Designing a minibinder against an Impact N-terminal domain

The surface in front of us is made of two helical stretches and their neighboring loops, where lysine and arginine side chains lie among hydrophobic patches. It belongs to an Impact N-terminal domain-containing protein from Pinctada imbricata, and our 92-residue minibinder covers it with beta strands and loops. All the structures and binding outcomes we discuss are computed, not measured.

Here is the target: MAPRAEDVLTVDIREKDELDKMEMVNTKSLVEAGNKFKGSGMPVKCINDVRKMYKKVVSDASYAGANHNVLVYRTDEEDGFCDDSEFGAGKRLLSILRQKNVKNIAVVVSRWYGGRQIGPKRFDMMEKILFDVLNELKM

And here is the starting binder: MKIKELYKERLPDAVELVKKMLEEGLLAYEESGKEVDDIYILVALQPPDDSDISIPKEEELNDDWTLYVELITDDDIYKEYYDIEEVKKLLE

Predicted starting complex, target first:
Amino acid sequence: MAPRAEDVLTVDIREKDELDKMEMVNTKSLVEAGNKFKGSGMPVKCINDVRKMYKKVVSDASYAGANHNVLVYRTDEEDGFCDDSEFGAGKRLLSILRQKNVKNIAVVVSRWYGGRQIGPKRFDMMEKILFDVLNELKM
Amino acid sequence: MKIKELYKERLPDAVELVKKMLEEGLLAYEESGKEVDDIYILVALQPPDDSDISIPKEEELNDDWTLYVELITDDDIYKEYYDIEEVKKLLE
């Protein structure tokens, strides 16, 4: 089952140490009409890696206040996504990973509201963030 | 099934979403969407490029506004854009 942001509201001391040791790439932020987008990603093999990665992202201070943390992943076991109330975003990102045959990766694309609504253009921003993650991972 | 053929099959679902948006009030960047058989269908009213306009009145809509329709499958994304005249034809 794909993780949800509310499922990771608390992190105990031992889990925090494990999460701090995880190495991920984090993209520069993109801003469009006051809306901020940022990405995180890492290679993964199994769904447990994805859960840990997601916990690390949503518990990180630099991601504080994000309105949506869209998760997408492809593992040895399964592919999946969580839109986190950004309907269509996760499925869109997964479709792209499949089209490009990129496997064994987990990506979170985070969005902070601000300024003006940008409609479908937000998906273009999220795609740009996804590609930035892939470039930084050399994938 | 090819994505364009699937789009034609799902177009009635997109039309229903558009009708619902119009019945509930038309808002700039307002979206309506649903999932059918693991296919995501999204519709949205899109203003002209570089527009700062948030919400027009219905009588203020013109040829520069478009209806955005997107179909997302497991491995493909298909987009169509309709001008106001084309939208009227779809709703007939």
């Amino acid at each position: 089952m794909a993780p949800r942001a509310e499922d990771v509201l608390t992190v105990d001391i031992r889990e925090k140490d494990e999460l701090d040791k995880m190495e991920m790439v984090n993209t520069k932020s993109l801003v469009e009409a006051g809306n901020k987008f940022k990405g995180s990603g890492m290679p993964v093999k199994c769904i447990n890696d994805v859960r840990k990665m997601y916990k690390k992202v949503v518990s990180d201070a630099s991601y504080a206040g994000a309105n949506h943390n869209v998760l997408v992943y492809r593992t040895d076991e399964e592919d999946g996504f969580c839109d986190d109330s950004e309907f269509g975003a996760g499925k869109r990102l997964l479709s792209i990973l499949r089209q490009k045959n990129v496997k064994n990766i987990a990506v979170v694309v985070s969005r902070w509201y601000g300024g003006r609504q940008i409609g479908p253009k937000r998906f273009d921003m999220m795609e740009k963030i996804l590609f930035d993650v892939l470039n930084e991972l050399k994938m | 099934m090819k994505i364009k053929e699937l789009y034609k099959e799902r177009l009635p679902d997109a039309v229903e979403l558009v009708k619902k948006m119009l019945e509930e009030g038309l808002l700039a960047y307002e979206e309506s969407g649903k999932e059918v058989d693991d296919i995501y269908i999204l519709v949205a009213l899109q203003p002209p490029d570089d527009s700062d306009i948030s919400i027009p009145k219905e009588e203020e809509l013109n040829d520069d506004w478009t209806l955005y329709v997107e179909l997302i499958t497991d491995d493909d994304i298909y987009k169509e854009y309709y001008d106001i005249e084309e939208v009227k034809k779809l709703l007939e």

Each step mutates the current lead, meaning the best design so far, and is judged against it. Mutations are always in the binder, and target residues are identified as such.

1. We begin with Asp38Arg, Tyr40Lys and Asp75Glu, which together are expected to reduce affinity sharply. In the starting design, loop residue Asp38 forms a salt bridge and a backbone hydrogen bond with target Lys91. Tyr40, on strand 2, rests against the target's Phe81, Phe87, Gly88 and Lys91, while Asp75 hydrogen-bonds to target Gln99. The variant has no reliable binding pose, plausibly because two new positive charges face Lys91. We keep the starting design.

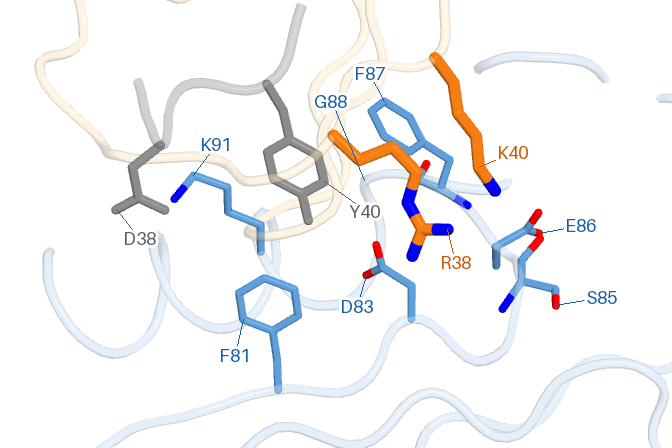
Tyr40Lys and Asp38Arg, overlaid on the earlier pose near target Phe81, Phe87, Gly88 and Lys91, with old side chains gray, new ones orange and target residues blue. In every panel, a dashed line is a polar contact in that particular model; the discussion ignores those that don't recur across predictions.

2. Gly33Ser, on strand 1, is expected to help. The glycine only grazes target Phe87, and the serine has no steady partner. Elsewhere, Asp75 gains a backbone hydrogen bond to target Ser95, while Tyr40 loses its packing on target Phe87 and Ile77 its packing on Ser95. These contacts offer no clear explanation, though serine generally suits a strand better than glycine. This becomes the current lead.

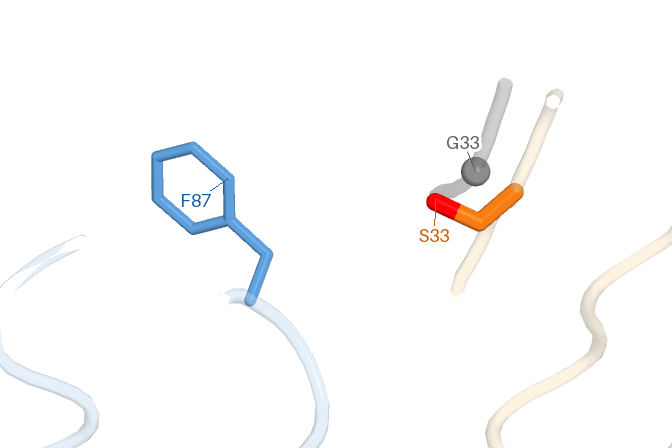
Gly33Ser beside target Phe87.

3. Next come Ala28Thr and Ala44Met, and the pair is expected to hurt badly. Loop position 28 gives up a faint touch on target Gln117. On strand 2, Ala44 sits against target Pro120, and methionine reaches Gly119 as well. Ser33 and Tyr40 also gain packing, so added contact is no guarantee of improvement. Methionine may be too bulky here, but we cannot separate it from the threonine. Both are dropped.

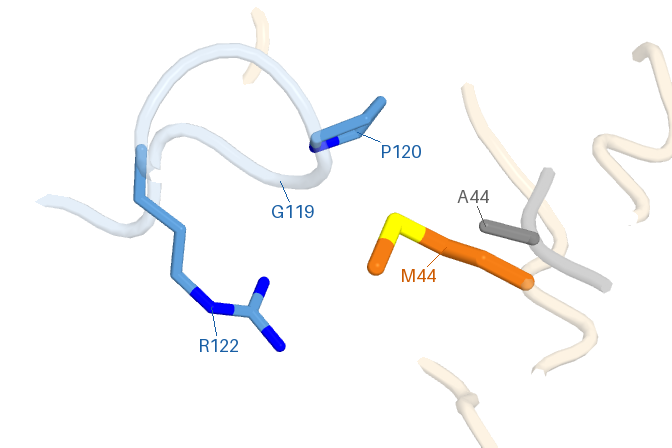
Ala44Met with target Gly119, Pro120 and Arg122.

4. Together, Leu26Ala, Tyr40Leu and Leu42Tyr are expected to enhance affinity. Loop position 26 has no steady contact either way, and Leu40 preserves the tyrosine's packing on target Gly88 and Lys91. Further along strand 2, Leu42 touches target Phe123, whereas Tyr42 spans both Phe123 and Pro120. An aromatic ring suits those two rings and may outweigh the loss of Asp75's bond to target Ser95, although no mutation is tested alone. All three are carried forward.

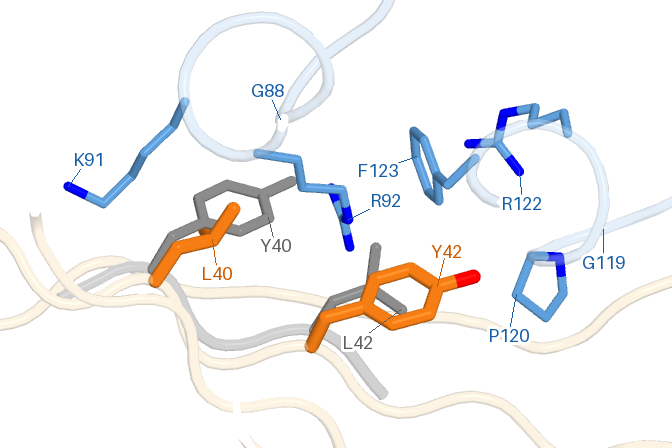
Tyr40Leu and Leu42Tyr near target Gly88, Lys91, Pro120 and Phe123.

5. With Val36Ile, expected affinity is about the same. Neither side chain at this strand 1 position engages the target steadily. Asp74 loses a backbone hydrogen bond to target Arg98, at no evident cost. Valine stays.

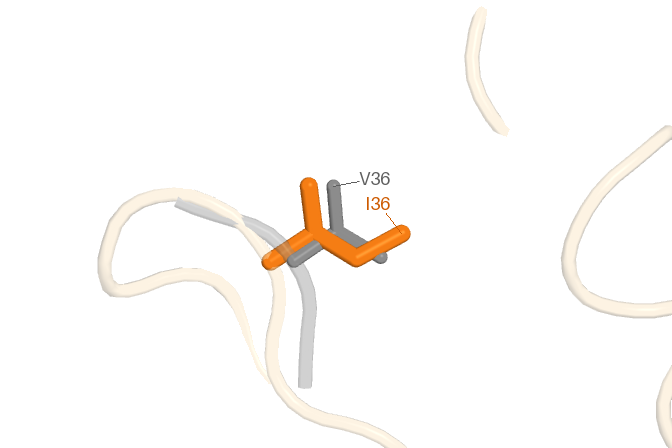
Val36Ile, with no target residue close enough to draw.

6. The combination of Lys34Val and Asp76Glu is expected to help. Position 34, on strand 1, has no steady contact before or after. In the loop, Glu76 retains the backbone hydrogen bond to target Ser95 but loses the aspartate's bond to target Gln99. Meanwhile, Glu35 gains a salt bridge to target Lys91, Ser33 settles against target Phe87, and Asp75 regains its bond to Ser95. The benefit may be indirect, since valine favors strands and removing a lysine makes the binder more negative opposite a basic surface. Both mutations join the current lead.

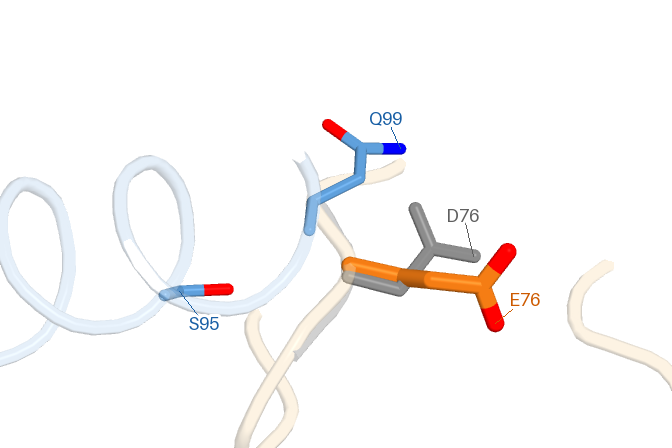
Asp76Glu beside target Ser95 and Gln99.

7. Tyr29Asn with Ile72Gln is expected to cause a large loss of affinity. Loop residue Tyr29 has no steady contact in the current lead, but Ile72, on strand 3, lies against target Lys91 and Arg92. Those side chains have long hydrocarbon stems that can pack with a nonpolar partner. Polar glutamine may serve them poorly, which would explain why no convincing pose emerges, though the asparagine could contribute. We keep neither.

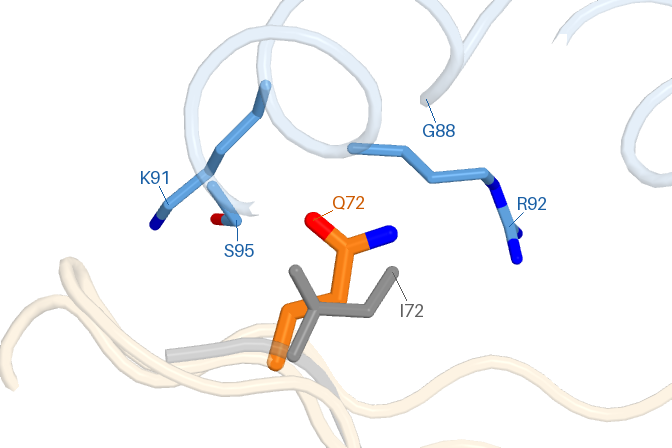
Ile72Gln with target Gly88, Lys91, Arg92 and Ser95.

8. Now we take Glu70Asp and Ile72Val, both on strand 3, and they are expected to enhance affinity. Glu70 forms a salt bridge with target Arg92 but also comes close to the like charge of target Glu127. The shorter aspartate keeps the bridge without that close approach, a plausible source of the gain. Val72 preserves the packing on target Lys91 and Arg92, while Ser33 slips off target Phe87. The pair enters the current lead.

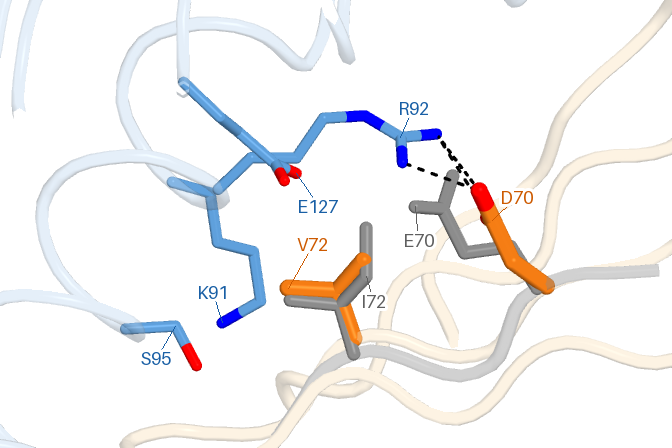
Ile72Val and Glu70Asp near target Lys91, Arg92, Ser95 and Glu127.

9. Pro56Val and Val87Ile are expected to make little difference. The first lies in a loop and the second in the binder's helix 2, and neither has a steady target contact before or after. Tyr29 picks up packing and a hydrogen bond with target Gln117, without apparent benefit. The current lead stands.

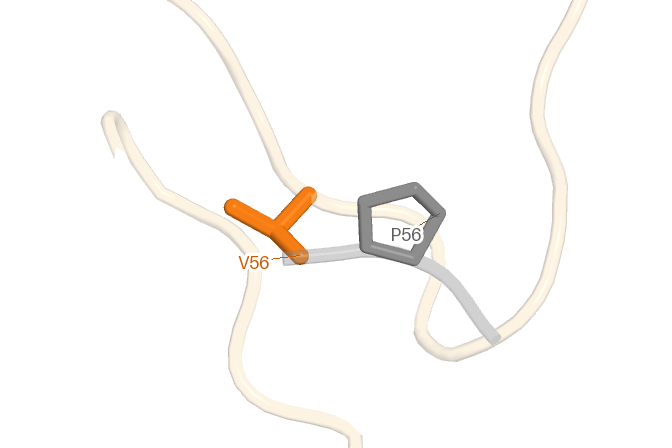
Pro56Val, with the old binder overlaid on the new pose and no target residue near enough to show.

10. Combining Glu31Ala, Asp74Ser and Glu76Tyr is expected to hurt severely. On strand 1, alanine gives up Glu31's salt bridge to target Arg122. Loop residue Asp74 bridges both Lys91 and Arg98 of the target, whereas serine merely brushes them. Tyr76 keeps the backbone bond to target Ser95, and Tyr42 gains a hydrogen bond to Arg122. Stripping three acids from a binder facing so much positive charge is the likely problem. We discard the variant.

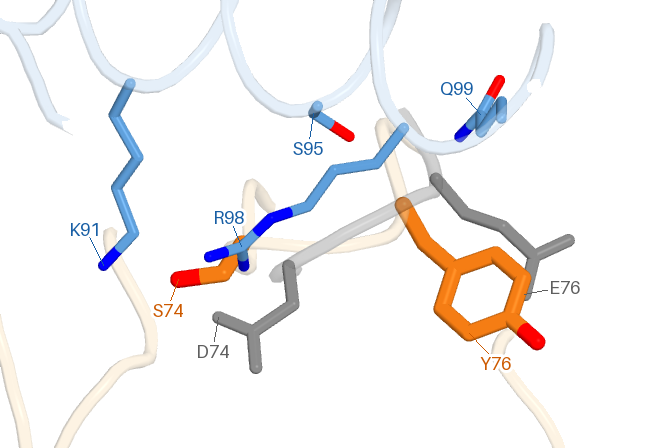
Asp74Ser and Glu76Tyr with target Lys91, Ser95, Arg98 and Gln99.

11. For Glu35Ser, Leu40Met and Asp70Thr, the expectation is much lower affinity. Ser35 loses the salt bridge to target Lys91, and Thr70 only skims target Arg92, which the aspartate bridges. Leu40 covers the target's Phe87, Gly88 and Lys91 in the current lead, but methionine keeps only Lys91. Tyr29 gains packing along target residues 117 to 119, apparently too little to offset the lost charge pairs and packing. None of these is retained.

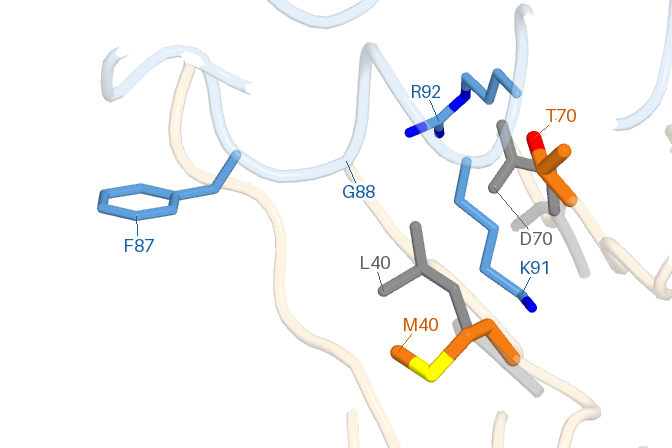
Leu40Met and Asp70Thr near target Phe87, Gly88, Lys91 and Arg92.

12. Glu31Val, Ser33Thr and Val72Arg are expected to reduce affinity greatly. No dependable pose is found, so we reason from the current lead. Valine cannot reproduce Glu31's salt bridge to target Arg122, and Ser33 has only a glancing contact with target Phe87 to lose. Arg72 would put a long, positive side chain against target Lys91 and Arg92, probably inviting both crowding and repulsion. We set all three aside.

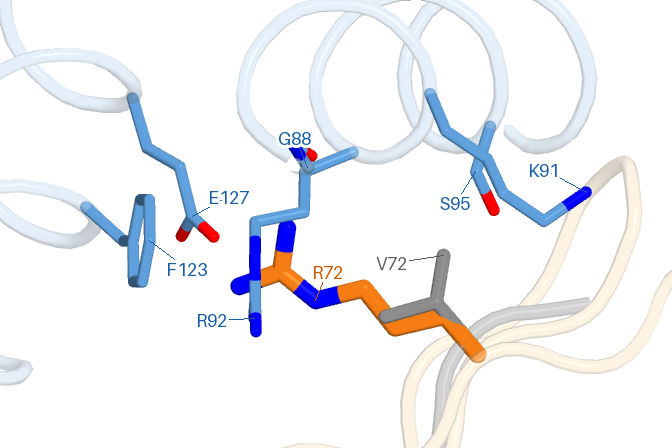
Val72Arg, overlaid on the earlier pose near target Lys91, Arg92 and Ser95.

13. On its own, Asp52Pro is expected neither to help nor to hurt. The aspartate in this loop has no steady partner, while the proline variant makes a backbone hydrogen bond to target Arg116. That extra bond seems to count for little, and Asp52 stays.

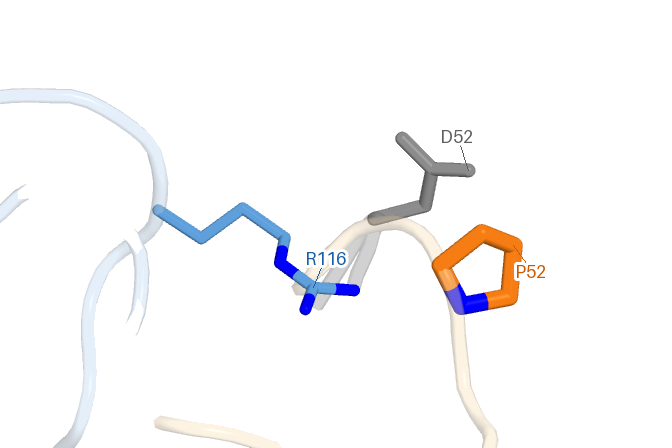
Asp52Pro beside target Arg116, with the old binder overlaid on the new pose.

14. Asp63Glu, in a loop, and Thr66Lys, on strand 3, leave expected affinity essentially unchanged. Neither position holds a target contact in either form. An added positive charge therefore appears tolerable when it does not meet the target. We carry neither forward.

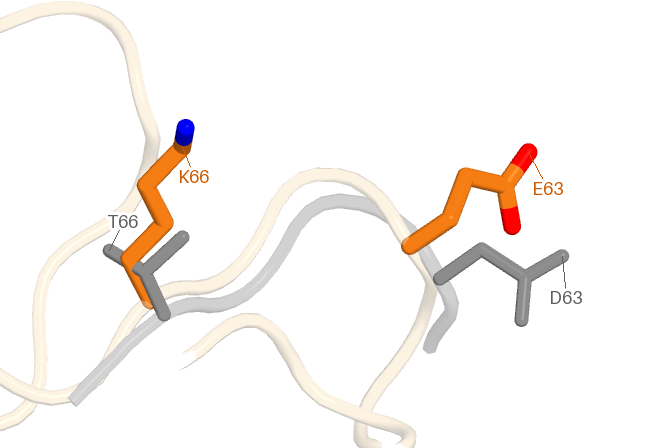
Asp63Glu and Thr66Lys, with no target residue within drawing range.

15. Glu9Leu, paired with Val87Ile, is expected to have little effect. These positions sit in the binder's helices 1 and 2 and stay out of steady contact. Removing this acid breaks no salt bridge to the target, which suggests that the placement of a charge matters. The current lead is unchanged.

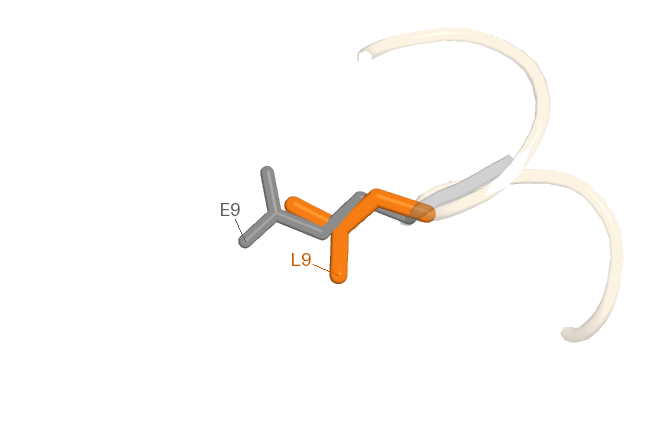
Glu9Leu, with no target residue close enough to appear.

16. We try Pro56Val with Glu60Asn, and no real change in affinity is expected. Both are loop positions without a steady target partner before or after. Once again, an acid outside the interface seems dispensable, but with nothing gained we keep the current lead.

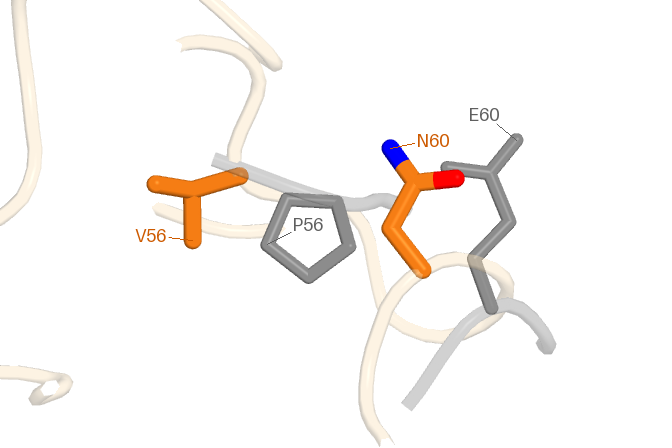
Pro56Val and Glu60Asn, with no nearby target residue to draw.

17. Leu40Gln and Val72Trp are expected to hurt a great deal. In the current lead, Leu40 and Val72 both pack against target Lys91, with leucine also covering target Phe87 and Gly88, and valine target Arg92. The variant cannot be placed with confidence. Glutamine may be too polar for its patch and tryptophan too large for its space, and either could be responsible. Both are dropped.

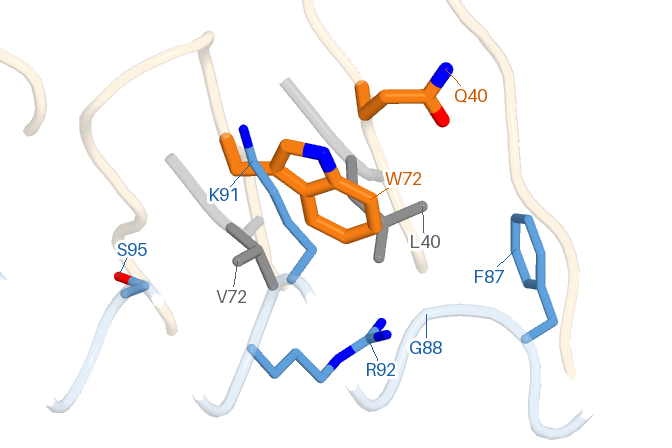
Val72Trp and Leu40Gln with target Phe87, Gly88, Lys91, Arg92 and Ser95.

The best design overall is thus the one from step 8, carrying Leu26Ala, Gly33Ser, Lys34Val, Tyr40Leu, Leu42Tyr, Glu70Asp, Ile72Val and Asp76Glu. Its modelled interface is confident, and it is expected to bind far better than the starting design.

Here is its sequence: MKIKELYKERLPDAVELVKKMLEEGALAYEESSVEVDDILIYVALQPPDDSDISIPKEEELNDDWTLYVDLVTDDEIYKEYYDIEEVKKLLE

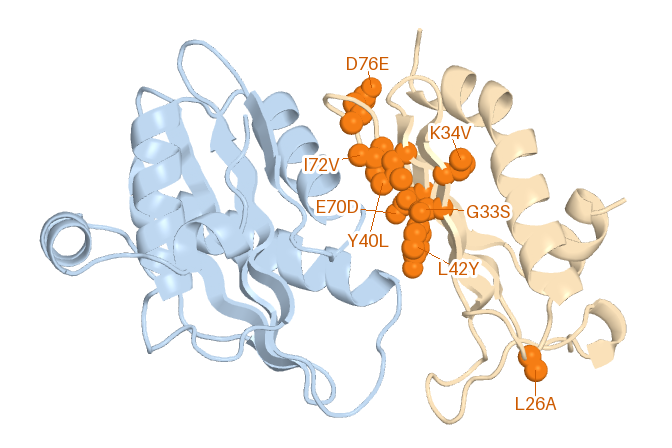
The whole final complex, with the target pale blue, the binder pale orange and side chains that differ from the start as orange spheres.

So what does this target want? The predictions favor acids placed against its basic residues: binder Glu35, Asp38 and Asp74 at target Lys91, Asp74 also at Arg98, Glu31 at Arg122, and Asp70 at Arg92, where a short acid stays clear of Glu127. Binder Lys79 supplies the opposite pairing with target Asp124.

They also favor closely fitted nonpolar packing. Leucine at binder position 40 covers target Phe87, Gly88 and Lys91, compact Val72 lies on Lys91 and Arg92, and Ile77 meets Arg92 and Ile96. Binder Tyr42 spans target Phe123 and Pro120, with Ala44, Gln46 and Tyr68 also around that proline. The binder's loop from 73 to 76 adds backbone hydrogen bonds to target Ser95.

Finally, the predictions argue against removing paired acids, putting positive charge beside target Lys91 and Arg92, making binder positions 40 or 72 polar, or adding bulk at 44 or 72. Each warning comes from mutations made in combination, so it is an inference about any one position.